Fitting a nanobody to an archaeal flavin reductase family protein

How does a binder grip a surface where small residues and exposed backbone lie among hydrophobic and acidic side chains? That is the problem at this site on an archaeal flavin reductase family protein, where any polar group that loses its water needs a new partner. All structures and binding changes here are computational predictions, not observations.

Target: MRIYPQGVTVVTTLSADGPKGITVSSFTSVSLDPPLVLISIAKGSALHDLFRGAEAFAVNFLADDQKSVSDRFAGRVELEDRFQGLKFTSGKAGSPIIDGARASIECRRWQVYDGGDHSIIVGEVVDAKSLNSKRPLVYYTQLYTTTEKTEYPAPPSDIVW

Starting nanobody: DVQLVESGGGLVQPGGSLRLSCAASGFTISTATMSWFRQAPGKEREFIGAILRKNGKTYYADSEKGRFTISRDNSKNTLYLQMNSLRPEDTAVYYCAANVKSDAISLIDADYWGQGTLVTVSS

Folding the sequences together gives this model.
């Protein structure tokens, strides 16, 4: 897995006890019709049961200048409230949309599957926004990196976004 | 017996204002996360905003762009939604919702729902 580059996301929801979020690099598109995506969350995470049960959540695709946001929601910074001092807005279903993120999708929960030491959470996309033109935050070889502008356009793909 | 009763709906002209009330009984409103939702005909129920139990902060759906304000009056055990600059697309049934239990999971899956009040915005 070290040699597989992954976009860095923060998955968020608005619970009755406040906004919650967790850094996730396990995002994958699943289907176009219906529009489905998935994330996987470790069963050992303090937030596992919250996200397994959340009816709505957002996937915030971080920009290359958001390494500190990634660290905050990965538990690398000890904060009582991980949203303290962080600007965000609320989506149509109440999910936090992190300011400065490259893009976001908001999902309604579709299905949850057992993934061994993880739960696989499938969401149906109900809103999607491209928020700026910054480059993505990428996790590769245990380092944060980003993309370069390519001189070789790729052909269109059949791969779900 | 927990009960939420919305009131204050009605017909209003575009550009007008309306204040909705949600009277709560069977629990103390200040100990709950309180939310407003709406559902237009033929559409999914959508989140408007919430006032959170823990910190009393308000959160609003991005689509409202500051036109709506949520407040509560603890002495009357009542939640309010102030709606300004109303548009025909705001026509919907408006619901209040409560997350009273300490292990509530999602505002969309609230513990209690009112029966709704109809707001119609037309000339």
């Amino acid at each position: 897995m070290r040699i597989y580059p992954q976009g860095v996301t923060v998955v968020t929801t608005l619970s009755a006890d406040g906004p919650k979020g967790i850094t996730v690099s396990s995002f994958t598109s699943v289907s176009l019709d219906p529009p489905l995506v998935l994330i996987s969350i470790a069963k050992g995470s303090a937030l596992h049961d919250l996200f397994r049960g959340a009816e709505a959540f957002a996937v915030n695709f971080l920009a290359d200048d958001q390494k500190s946001v990634s660290d905050r929601f990965a538990g690398r910074v000890e904060l009582e409230d991980r949203f303290q001092g962080l600007k965000f807005t609320s989506g149509k279903a109440g999910s936090p949309i992190i300011d400065g993120a490259r893009a976001s999708i908001e999902c309604r929960r579709w299905q949850v599957y057992d993934g061994g030491d993880h739960s696989i959470i499938v969401g149906e996309v109900v809103d999607a926004k491209s928020l700026n033109s910054k480059r993505p935050l990428v996790y590769y070889t245990q380092l944060y990196t980003t993309t370069e502008k390519t001189e070789y356009p790729a052909p269109p793909s059949d791969i779900v976004w | 017996d927990v009960q939420l009763v919305e009131s204050g709906g009605g017909l209003v002209q575009p550009g007008g204002s309306l204040r909705l009330s949600c009277a709560a009984s069977g629990f103390t409103i200040s100990t709950a996360t309180m939310s407003w939702f709406r559902q237009a005909p033929g559409k999914e129920r959508e989140f408007i905003g919430a006032i959170l139990r823990k910190n009393g902060k308000t959160y609003y759906a991005d689509s409202e762009k500051g036109r709506f304000t949520i407040s509560r009056d603890n002495s009357k055990n009542t939640l309010y939604l102030q709606m300004n600059s109303l548009r025909p697309e705001d026509t919907a049934v408006y619901y209040c919702a409560a997350n009273v239990k300490s292990d509530a999971i999602s505002l969309i899956d609230a513990d209690y729902w009112g029966q709704g009040t109809l707001v119609t915005v037309s000339s």

Numbering is sequential along each chain, with no antibody scheme. Each mutant is compared with the parent, the best design so far. Residues belong to the nanobody unless marked as the target's.

Problem: What does Y59R do in CDR2, the second binding loop?

Solution: The mutant is predicted to bind worse, so the parent stays. Y59 rests against target L14, P19 and F88, a hydrophobic patch that probably suits a ring better than a charge. The mutant cannot be placed reliably, leaving arginine's contacts unknown.

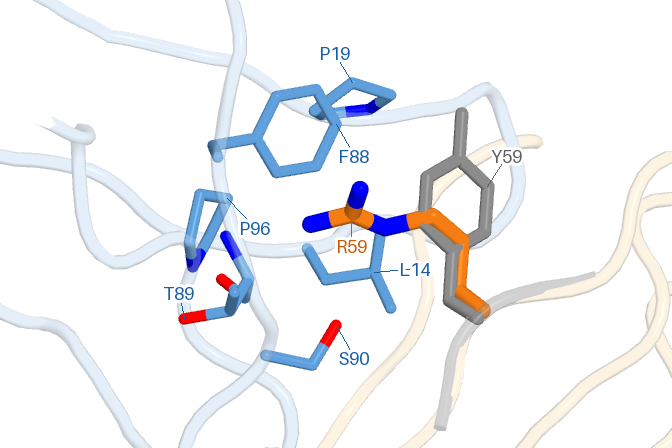
Y59R laid onto the parent's pose, with the old side chain gray, the new one orange and target residues, including L14, P19 and F88, blue. Dashes in these pictures mark polar contacts in a single prediction; the description keeps to bonds found in a majority of the models.

Problem: How does N99H fare in CDR3?

Solution: It is predicted to improve binding and becomes the parent. N99 has no stable contact, whereas histidine reaches target A16. Elsewhere, F47 meets target L14, and I105 and S106 gain hydrogen bonds to the target's backbone. The ring may help seat the whole loop.

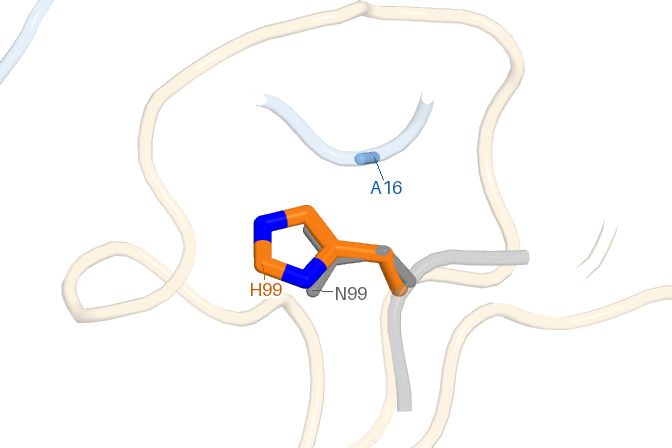
N99H beside target A16.

Problem: What follows from S102D and I105G, both in CDR3?

Solution: Predicted binding improves, and both are kept. Position 102 still only grazes target D17, and glycine preserves the backbone hydrogen bond to target A16. L52 and S106 gain contact with target G18 and E55, respectively. Losing bulk may let the loop settle, though either replacement could be responsible.

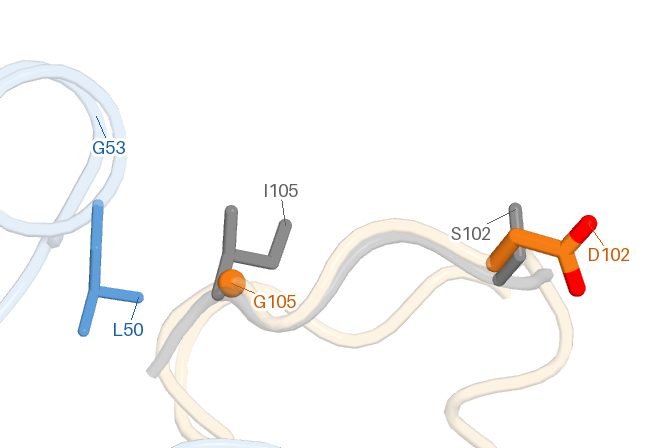
I105G and S102D with target L50 and G53.

Problem: What about L52H in CDR2 with I108L in CDR3?

Solution: This mutant is predicted to bind far worse. In the parent, L52 lies against target G18, and I108 against target E55 and A93. A polar ring or shifted branch could spoil those fits, but no dependable pose shows how.

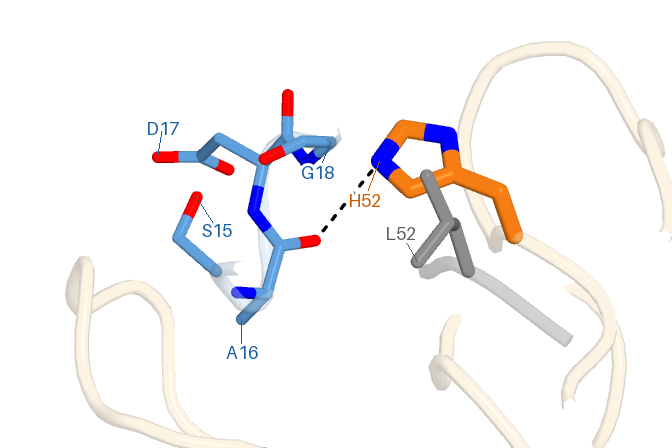
L52H beside the target's S15 to G18 loop.

Problem: Does L52S with the CDR3 replacement S106L help or hurt?

Solution: The pair is predicted to impair binding severely, and its placement is uncertain. Serine may be too short to cover target G18, while leucine may crowd target A54 and E55, where S106 sits.

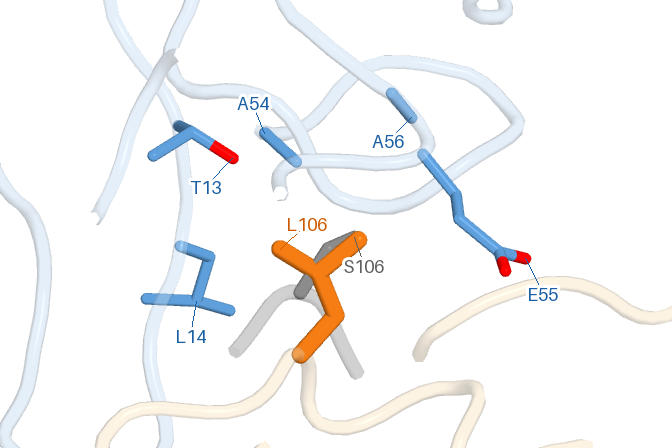
S106L near target A54, E55 and A56.

Problem: What happens when T33N in CDR1 accompanies L52G?

Solution: Far worse binding is predicted, with no trustworthy pose. T33 touches target A16 and hydrogen-bonds to its backbone, a geometry asparagine may not reproduce. Glycine also removes the side chain that covers target G18.

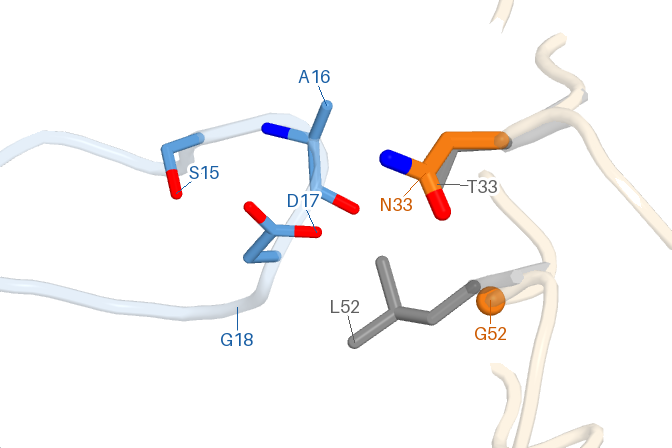
L52G and T33N laid onto the parent's pose, near target A16 and G18.

Problem: How does Y59S compare with the parent?

Solution: It is predicted to bind far worse. Serine only skims target L14 and S90, giving up tyrosine's hydrophobic packing, and L107 loses its backbone hydrogen bond to target L14. Together with Y59R, this suggests that the patch needs a broad, uncharged partner.

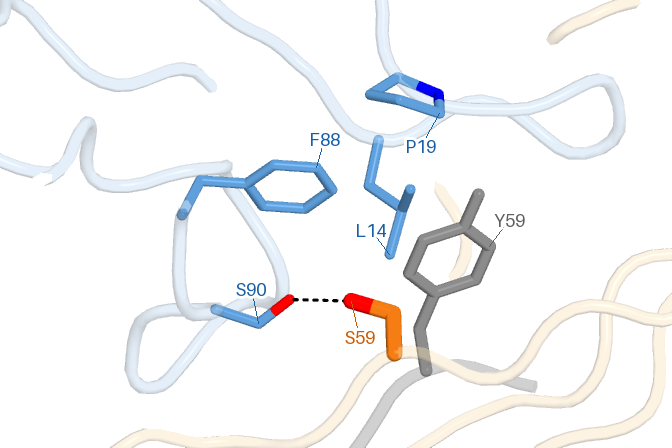
Y59S with target L14, P19, F88 and S90.

Problem: What comes of T33D plus L107F in CDR3?

Solution: Predicted binding is much worse, and the pose is unresolved. Aspartate would put a charge where threonine bonds to the target's backbone. Phenylalanine may be too large for the place where L107 lies along target L14, S15 and A16.

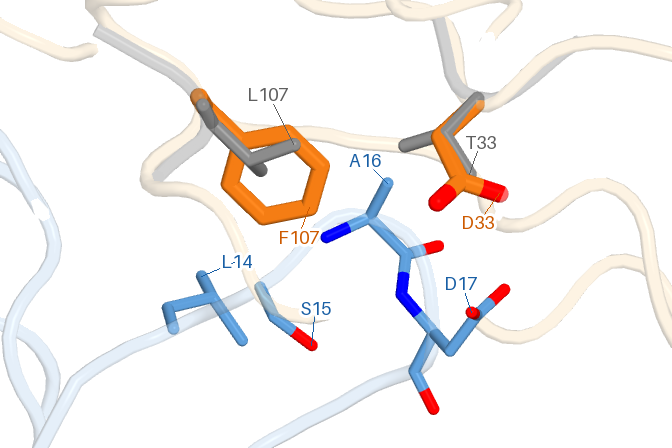
L107F and T33D laid onto the parent's pose, near target L14 to D17.

Problem: And if L107F is paired with T33N?

Solution: This too is predicted to bind far worse, without a reliable pose. Asparagine is neutral, so charge alone cannot explain both results. Both mutants alter two side chains that meet target A16, which points toward shape.

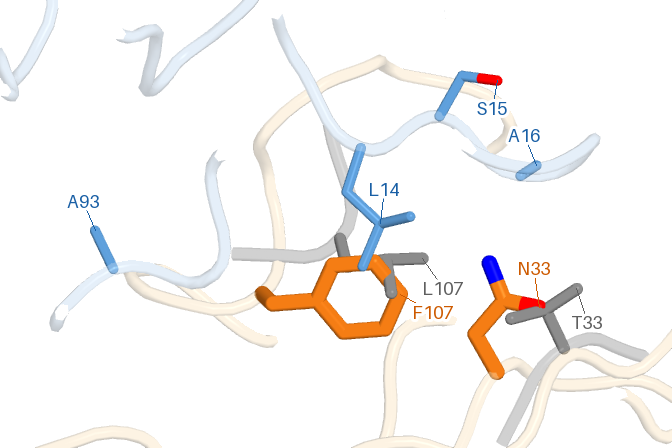
L107F and T33N with target L14, S15, A16 and A93.

Problem: What do V100I and A104V do in CDR3?

Solution: They are predicted to improve binding, giving a new parent. Position 100 has no lasting contact either way, but 104 moves from target D17 to the target's helical D49 and L50. Valine's added nonpolar surface may outweigh the loss of G105's hydrogen bond to target A16 and S106's packing against target E55. Neither replacement is tested alone.

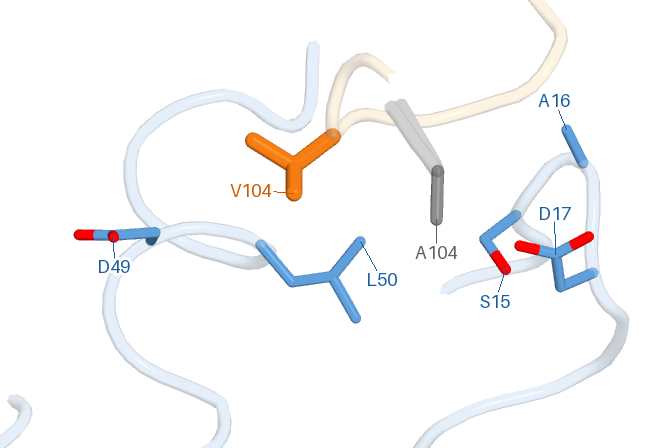
A104V with target D17, D49 and L50.

Problem: How do two positive charges, T33K and S106R, affect the design?

Solution: The mutant is predicted to bind worse. Lysine hydrogen-bonds to the backbone of target L14 instead of A16, and arginine forfeits serine's bonds to the backbone of target E55 and A56. The pose shifts, and framework D62 loses its bond to target S90. Long side chains seem ill suited to these close contacts.

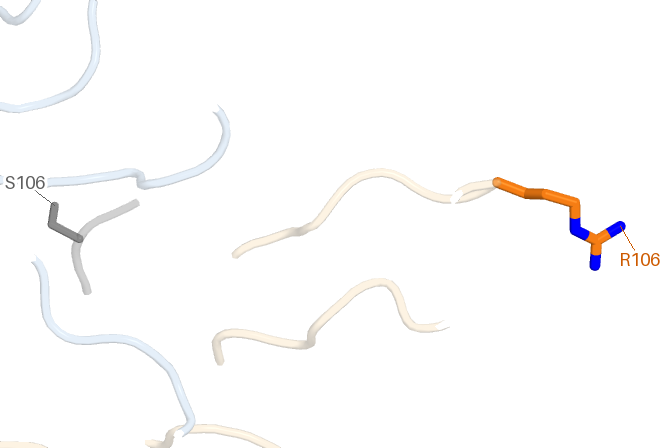
S106R with the parent laid onto the new pose and no target residue near enough to draw.

Problem: What is the effect of T33R with G105N?

Solution: They are predicted to impair binding greatly. Arginine also bonds to the backbone of target L14, while N105 finds no steady partner. The nanobody shifts, separating F47 from target L14 and V104 from target D49, perhaps to accommodate the added bulk.

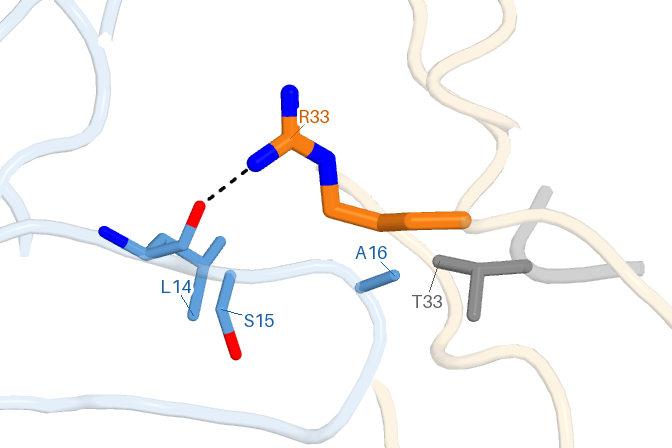
T33R beside target L14, S15 and A16.

Problem: What does T33I do alone?

Solution: Binding is predicted to be far worse. Isoleucine keeps threonine's branching but is larger and lacks a hydroxyl to offer the backbone of target A16. That is a plausible cause, although the pose is too uncertain to confirm it.

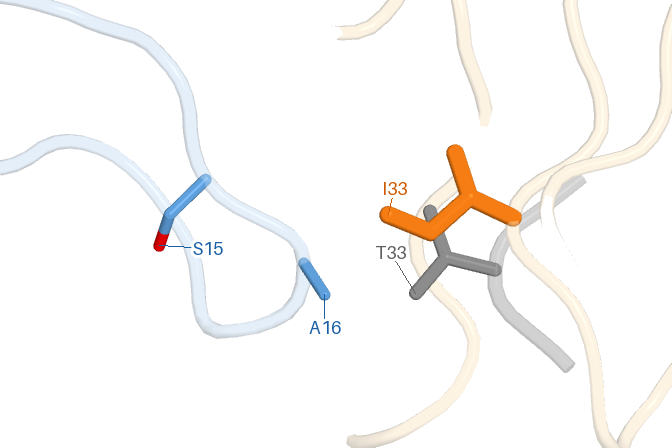
T33I beside target S15 and A16.

Problem: How does L107Y fare by itself?

Solution: It is predicted to bind far worse. Tyrosine leaves leucine's place along target L14 to A16, including the backbone hydrogen bond, for target A54, E55 and A56. F47, Y59 and V104 all lose contacts, and a new salt bridge from E44 to target R108 apparently cannot compensate.

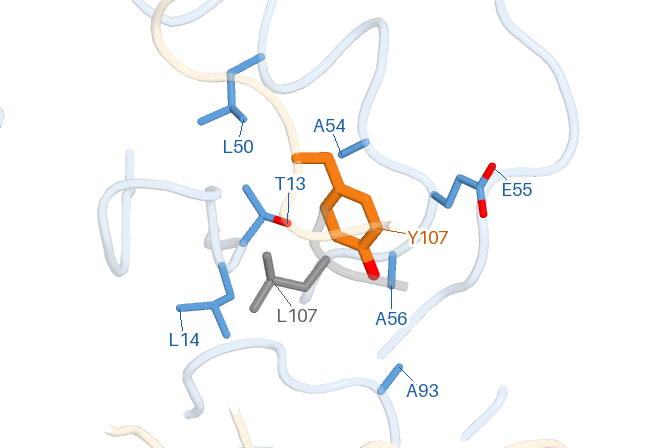
L107Y near target L14, A54 and E55, with the parent laid onto the new pose.

Problem: What results from H99Q with S106G?

Solution: A large drop in binding is predicted. Glutamine still touches target A16, but glycine bonds to target T13 and L14 in place of E55 and A56. V104 leaves the target's helix and L107 loses its backbone bond, suggesting an unfavorable rearrangement of CDR3.

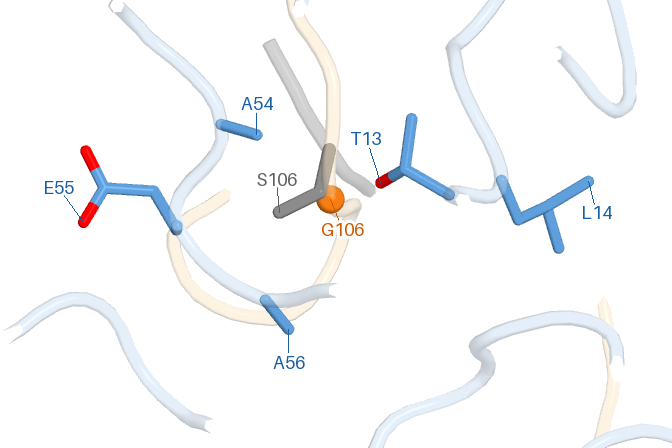
S106G among target T13, L14, E55 and A56.

Problem: Where does H99N with G105V lead?

Solution: This mutant is predicted to bind far worse. Asparagine keeps contact with target A16, and V105 makes a backbone hydrogen bond there, but S106 loses its bond to target A56. Valine may crowd a space whose walls glycine only brushes.

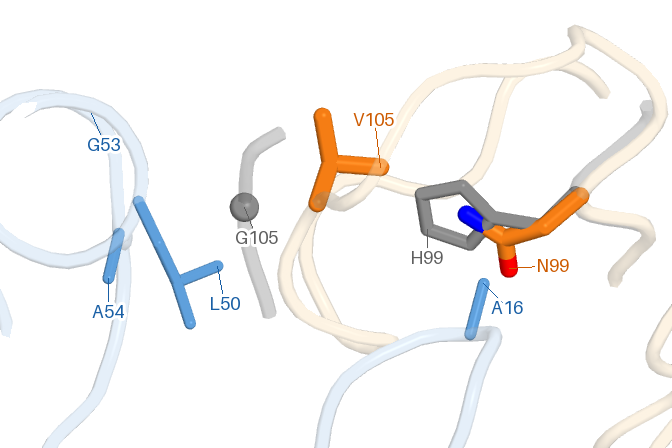
G105V and H99N with target A16, L50, G53 and A54.

Problem: What if G105V comes with R53H in CDR2?

Solution: The combination is predicted to impair binding sharply. Histidine gives up arginine's salt bridge to target D17, although K54 forms one instead. V105 again bonds to target A16, while V104 loses target D49. These exchanges do not clearly explain so large a change.

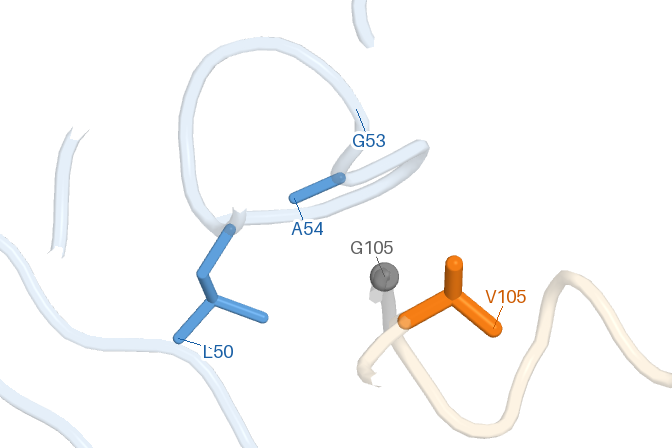
G105V beside target L50, G53 and A54.

The best design carries N99H, V100I, S102D, A104V and I105G, all in CDR3. It is predicted to bind far better than the start, with moderate confidence in the modelled interface.

Final nanobody: DVQLVESGGGLVQPGGSLRLSCAASGFTISTATMSWFRQAPGKEREFIGAILRKNGKTYYADSEKGRFTISRDNSKNTLYLQMNSLRPEDTAVYYCAAHIKDDVGSLIDADYWGQGTLVTVSS

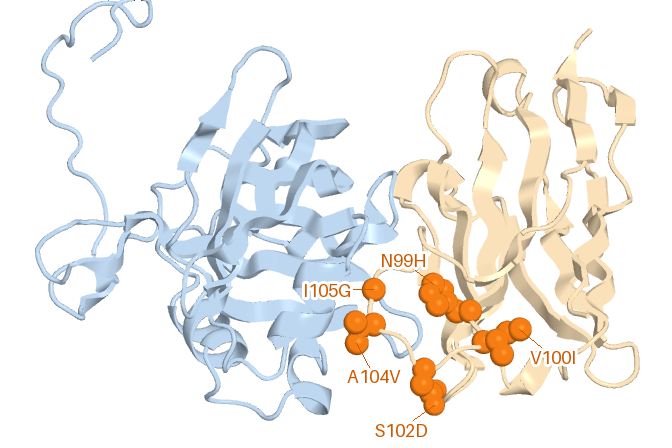
The final complex, with the target pale blue, the nanobody pale orange and the changed side chains as orange spheres.

The predictions favor a close fit around the target's L14 to G18 stretch: a small hydroxyl side chain at 33, histidine at 99 and leucine at 107. They also favor tyrosine at 59 over target L14, P19 and F88. Single replacements support each of these choices. Framework F47 and D62, never varied, add backbone hydrogen bonds to target K92 and S90.

Paired replacements give more tentative support to leucine at 52 against target G18, arginine at 53 opposite target D17, valine at 104 against the target's helix, glycine at 105, and serine at 106 for the backbone of target E55 and A56. The predictions argue against larger or charged residues at 33, aromatic rings at 107, bulk at 105 or 106, and losing the ring at 59.